# Side-chain swaps in a minibinder against an AcrR family regulator

The target is an AcrR family DNA-binding transcriptional regulator from Microbacteriaceae.

Target sequence: MPGRTTRTEIIAAAEHLFVEYGAASTLEEIAAEARISKGGLLYHFPSKEALRSTVCQEVVDRLWRAVHSLVAAEDDGRPGALLRAYVRALTGDSAGAARVFQPSALPQLFHETPGTTDVLHEDAERWRAAFAADGIERADCLVIRHSAEGAATAAGEGYIDGEELLIIRNRLLSMIDSTQLR

Starting binder sequence: SDEEKAEAFLKEMEKAKRELLKKYADIKKNGYELDGLQELLREVNEMLQKVVDFVKKYPQFADKILKAAAAHMSLALLLEYQIEKKKEELKQ

All structures and binding outcomes here are computed predictions, and none has been checked by experiment.

## L77A

The L77A swap, in binder helix 3, is predicted to weaken binding. The leucine lies against target R171, L172 and M175, and with alanine the binder cannot be placed reliably. A methyl group is probably too short to cover this largely nonpolar patch. The starting design remains the template, meaning the best design so far, on which each mutant is built and against which it is judged.

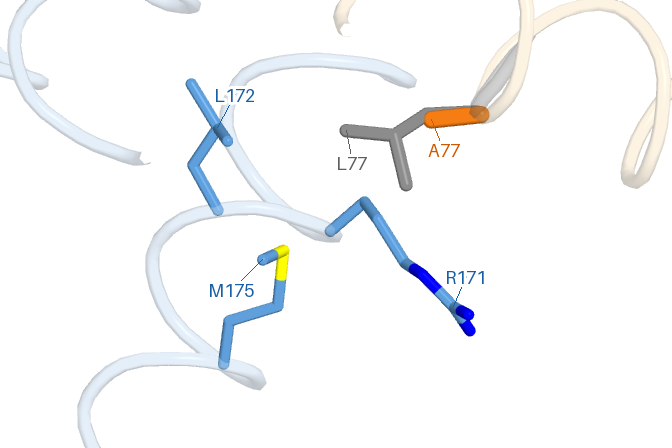
L77A beside target R171, L172 and M175, with the old side chain gray, the new one orange and target residues blue. In every panel, a dashed line is a polar contact in that particular model; the text follows the consensus of the predictions, so the two can differ.

## L77D

Predicted affinity also falls with L77D. Again no dependable bound arrangement emerges, so the aspartate's contacts are unknown. Although target R171 could offer a charge partner, a carboxylate likely suits neighboring L172 and M175 poorly.

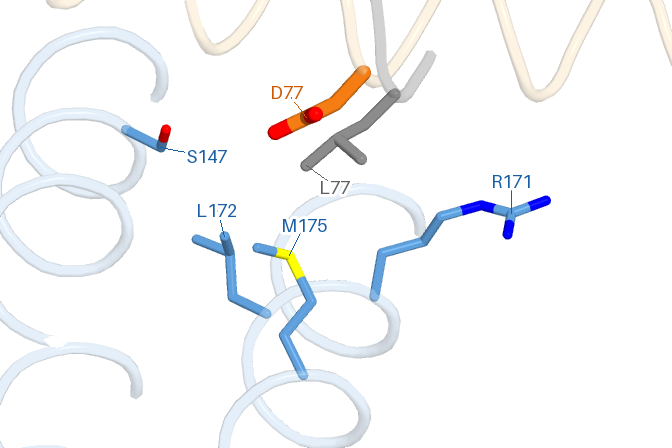
L77D with target S147, R171, L172 and M175.

## M73G

The M73G mutant, one turn earlier in helix 3, is a poorer predicted binder. Methionine rests on target V143, whereas glycine leaves the binder's placement uncertain. Removing the side chain may cost both nonpolar contact and helix stability.

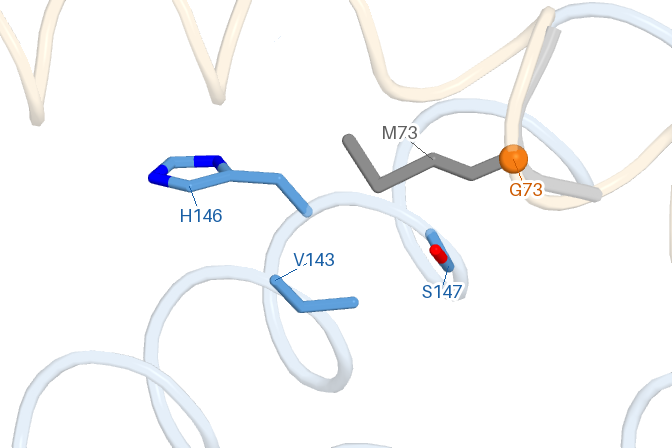
M73G with target V143, H146 and S147.

## L21F

In helix 1, L21F brings a large predicted gain. Leucine meets only target Y159, while phenylalanine also reaches A154 and I160, suggesting that the ring fills a hydrophobic recess more completely.

Elsewhere, binder K17 gains a salt bridge to target E157, and binder S74 gains a hydrogen bond to the target's S147 backbone while leaving I168. The gain comes despite binder E14 approaching the like-charged E157, and despite lost salt bridges from binder K28 and D63 to target D161 and R138, respectively. This mutant becomes the template.

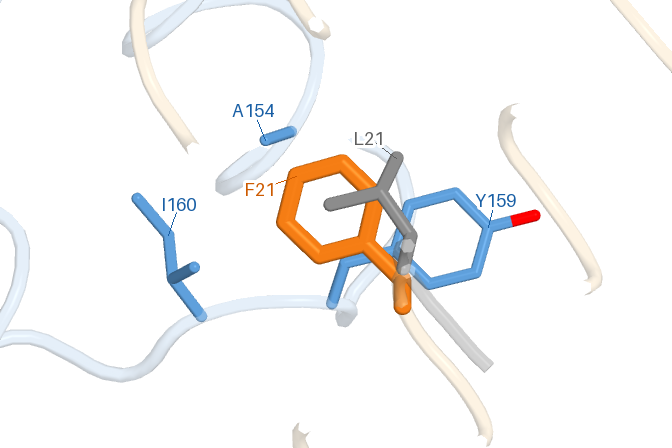
L21F with target A154, Y159 and I160.

## Y24R

With Y24R, also in helix 1, the design is predicted to bind more weakly. Tyrosine both leans on target E164 and hydrogen-bonds to it. Arginine substitutes a salt bridge, and binder K28 regains target D161, but binder F21 loses target I160. The added charge pairs apparently do not repay the lost packing, and Y24 stays.

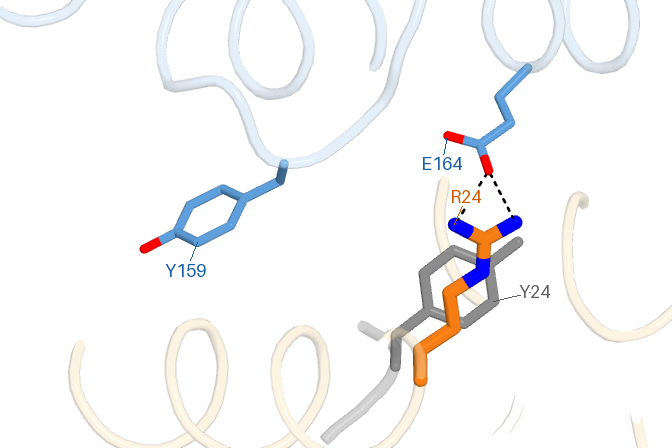
Y24R with target Y159 and E164.

## L77K

A large predicted loss follows from L77K. In this template the leucine touches target L172 and M175, and lysine keeps only M175. Its charge may be costly to bury, particularly near target R171. Together with the alanine and aspartate mutants, this points to a need for nonpolar bulk here.

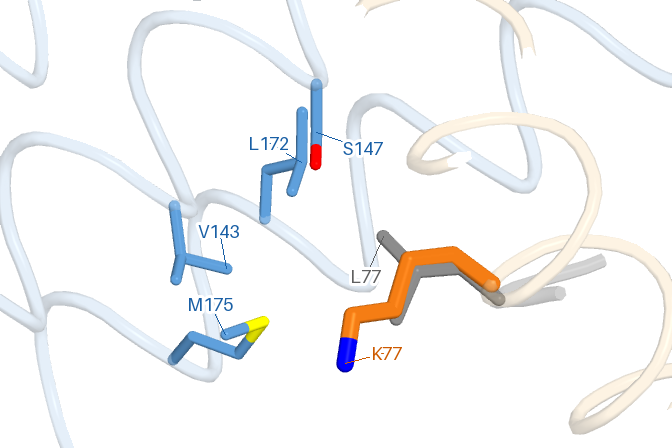
L77K with target V143, S147, L172 and M175.

## Y32P

The Y32P swap, in a binder loop, lowers predicted affinity. Tyrosine only grazes target E164, and proline makes no lasting contact. Binder F21 also loses target I160, so proline's constrained backbone may act indirectly by shifting helix 1. The template is unchanged.

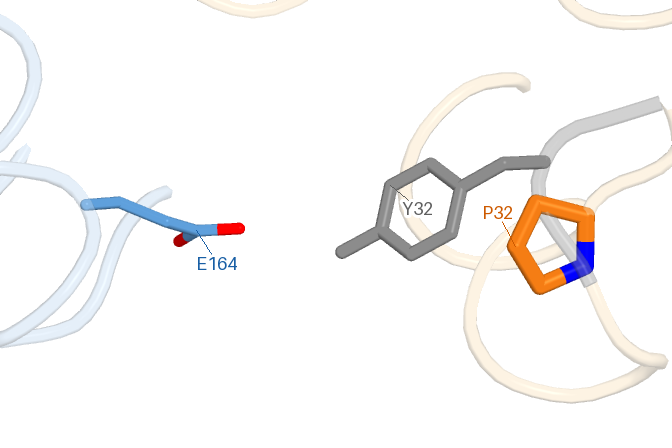
Y32P with target E164.

## L78I/Y81W

The helix 3 double mutant L78I/Y81W is predicted to bind more weakly. Binder L78 sits against target E164, I167 and I168; isoleucine keeps I168 and trades the others for I160. At binder position 81, tryptophan meets target I167 just as tyrosine does. Either isoleucine's branching or the larger ring could fit less well, but their effects cannot be separated. Neither swap is kept.

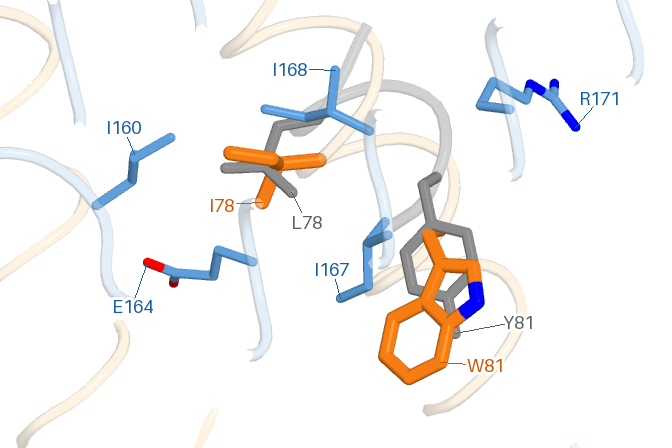
L78I/Y81W with target I160, E164, I167, I168 and R171.

## S74A

S74A, in helix 3, is predicted to strengthen binding. Serine touches target A151 and hydrogen-bonds to the backbone at S147 and A151. Alanine gives up those bonds and nestles against target G150 and A151. Burying a hydroxyl may cost more than its bonds return, and alanine also favors a helix. The swap joins L21F in the template.

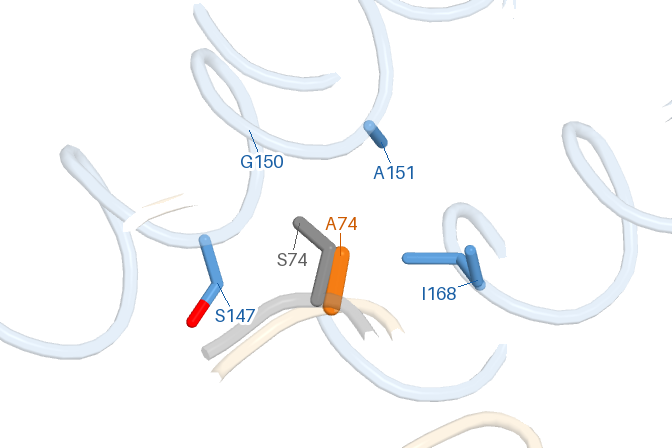
S74A with target S147, G150, A151 and I168.

## F21E/L77A

Predicted affinity falls sharply with F21E/L77A, which alters helices 1 and 3. Glutamate retains target Y159, loses A154 and I160, and puts negative charge near E157. Alanine retains target R171 but loses L172 and M175. Both hydrophobic patches are thus depleted. L77A alone is a predicted loss in the starting design, but each swap's share here is unresolved, and the template stands.

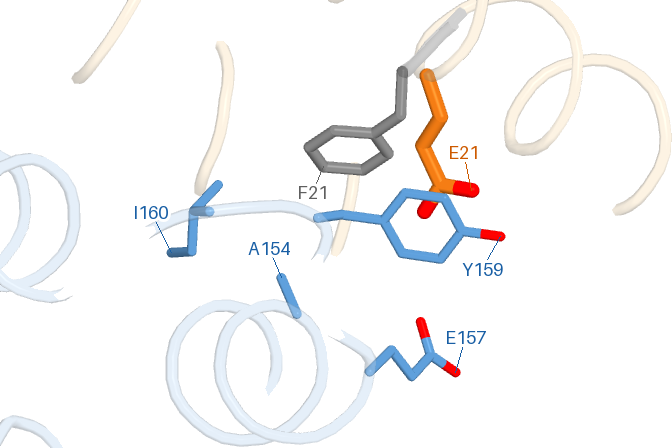
F21E with target A154, E157, Y159 and I160.

## L78Y

The L78Y mutant is a far poorer predicted binder. Tyrosine has the same target neighbors as leucine: E164, I167 and I168. However, binder F21 loses target I160 and binder L77 loses target L172, even as binder K28 recovers its salt bridge to target D161. The bulkier ring may wedge the surfaces apart, so leucine is retained.

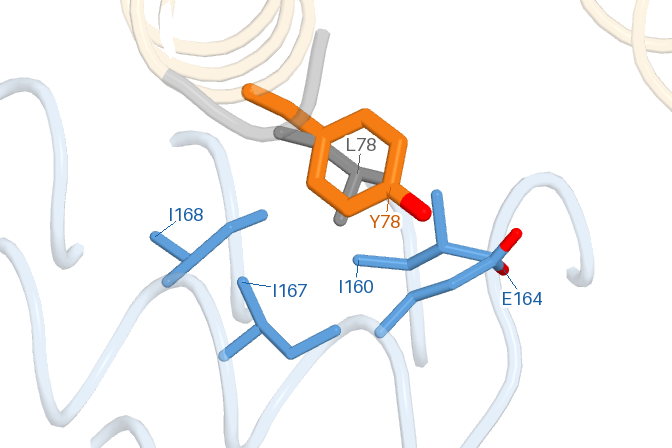
L78Y with target I160, E164, I167 and I168.

## A70G/A71V

With A70G/A71V in helix 3, the design is predicted to bind more tightly. Binder A70 rests on target H146, whereas glycine only skims H146, S147 and G150. Binder position 71 brushes target G150 both before and after. Meanwhile, binder K67 and M73 gain contact with target H146 and V143, respectively. The helix may settle more snugly, though neither swap can be credited alone. Both enter the template.

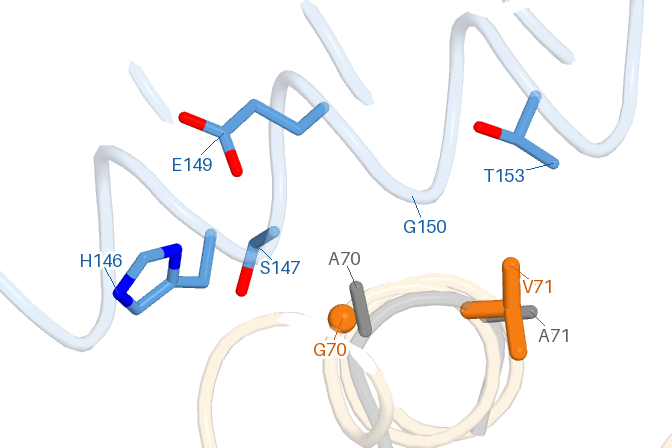
A70G/A71V with target H146, S147, E149, G150 and T153.

## K67E

K67E, in helix 3, leaves predicted affinity about the same. Glutamate lies against target H146 as lysine does, but approaches the like-charged E149, while binder M73 adds contact with H146. These effects may cancel or simply be small. The template keeps lysine.

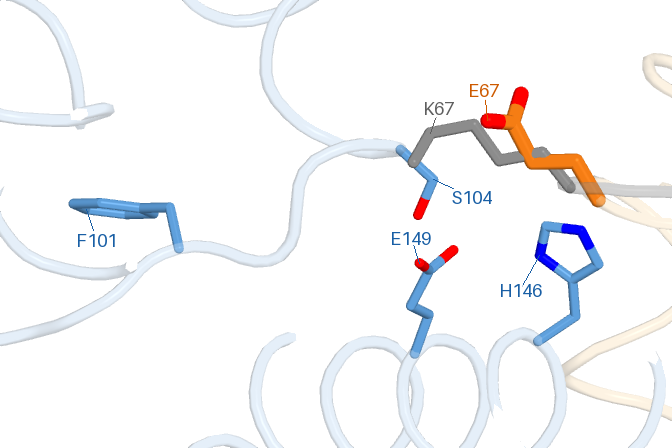
K67E with target F101, S104, H146 and E149.

## Y32R

The loop swap Y32R makes little difference to predicted binding. Tyrosine's faint contact with target E164 disappears, arginine finds no stable partner, and binder M73 picks up target H146. The ring seems dispensable, which suggests that proline's predicted loss arises from the backbone. Arginine is not carried forward.

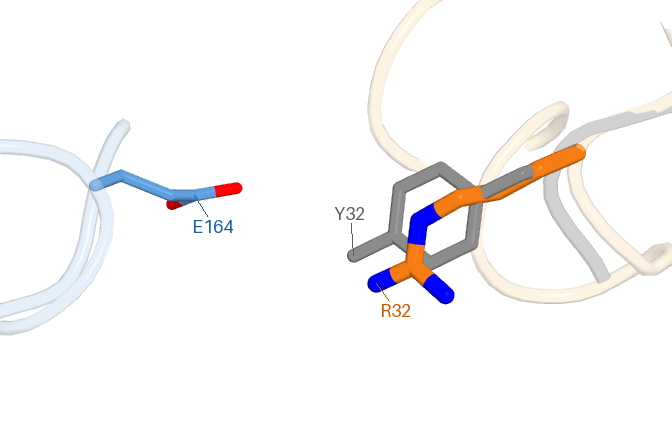
Y32R with target E164.

## K67N

The K67N mutant is predicted to bind about as tightly as the template. Asparagine replaces lysine's packing against target H146 with a hydrogen bond. Binder L66 also reaches H146, while binder M73 loses target V143. Position 67 appears to accept varied polar side chains, and the template stays as it is.

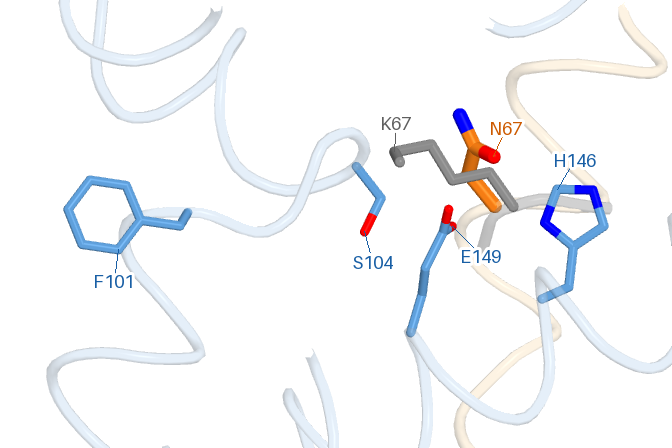
K67N with target F101, S104, H146 and E149.

## The final design and what the target favors

The best design carries L21F/A70G/A71V/S74A. It has a confidently modelled interface and is predicted to bind far more tightly than the start.

Final binder sequence: SDEEKAEAFLKEMEKAKRELFKKYADIKKNGYELDGLQELLREVNEMLQKVVDFVKKYPQFADKILKAAGVHMALALLLEYQIEKKKEELKQ

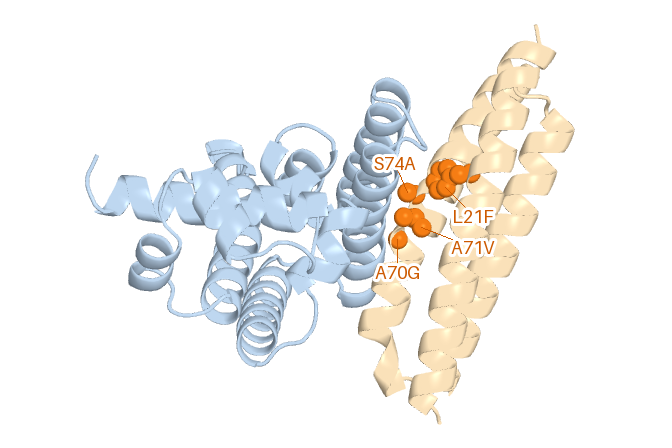
The whole final complex, with the target pale blue, the binder pale orange and side chains that differ from the start as orange spheres.

The predictions favor well-fitted hydrophobic side chains on binder helices 1 and 3: phenylalanine at 21 against target A154, Y159 and I160; leucine at 77 against target R171, L172 and M175; and leucine at 78 against target E164, I167 and I168. Methionine is preferred to glycine at 73, beside target V143. Facing the target helix from H146 to A151, they favor alanine at 74 and the pairing of glycine at 70 with valine at 71.

Around this core, binder Y24 suits target E164 better than arginine does. Binder K17 and K28 form salt bridges with target E157 and E164, though neither lysine is varied here. Binder position 67 tolerates glutamate or asparagine, and position 32 tolerates arginine.

The predictions disfavor a small or charged residue at 77, tyrosine at 78, proline at 32, and the combinations F21E/L77A and L78I/Y81W. Overall, they reward a close nonpolar fit more than extra salt bridges.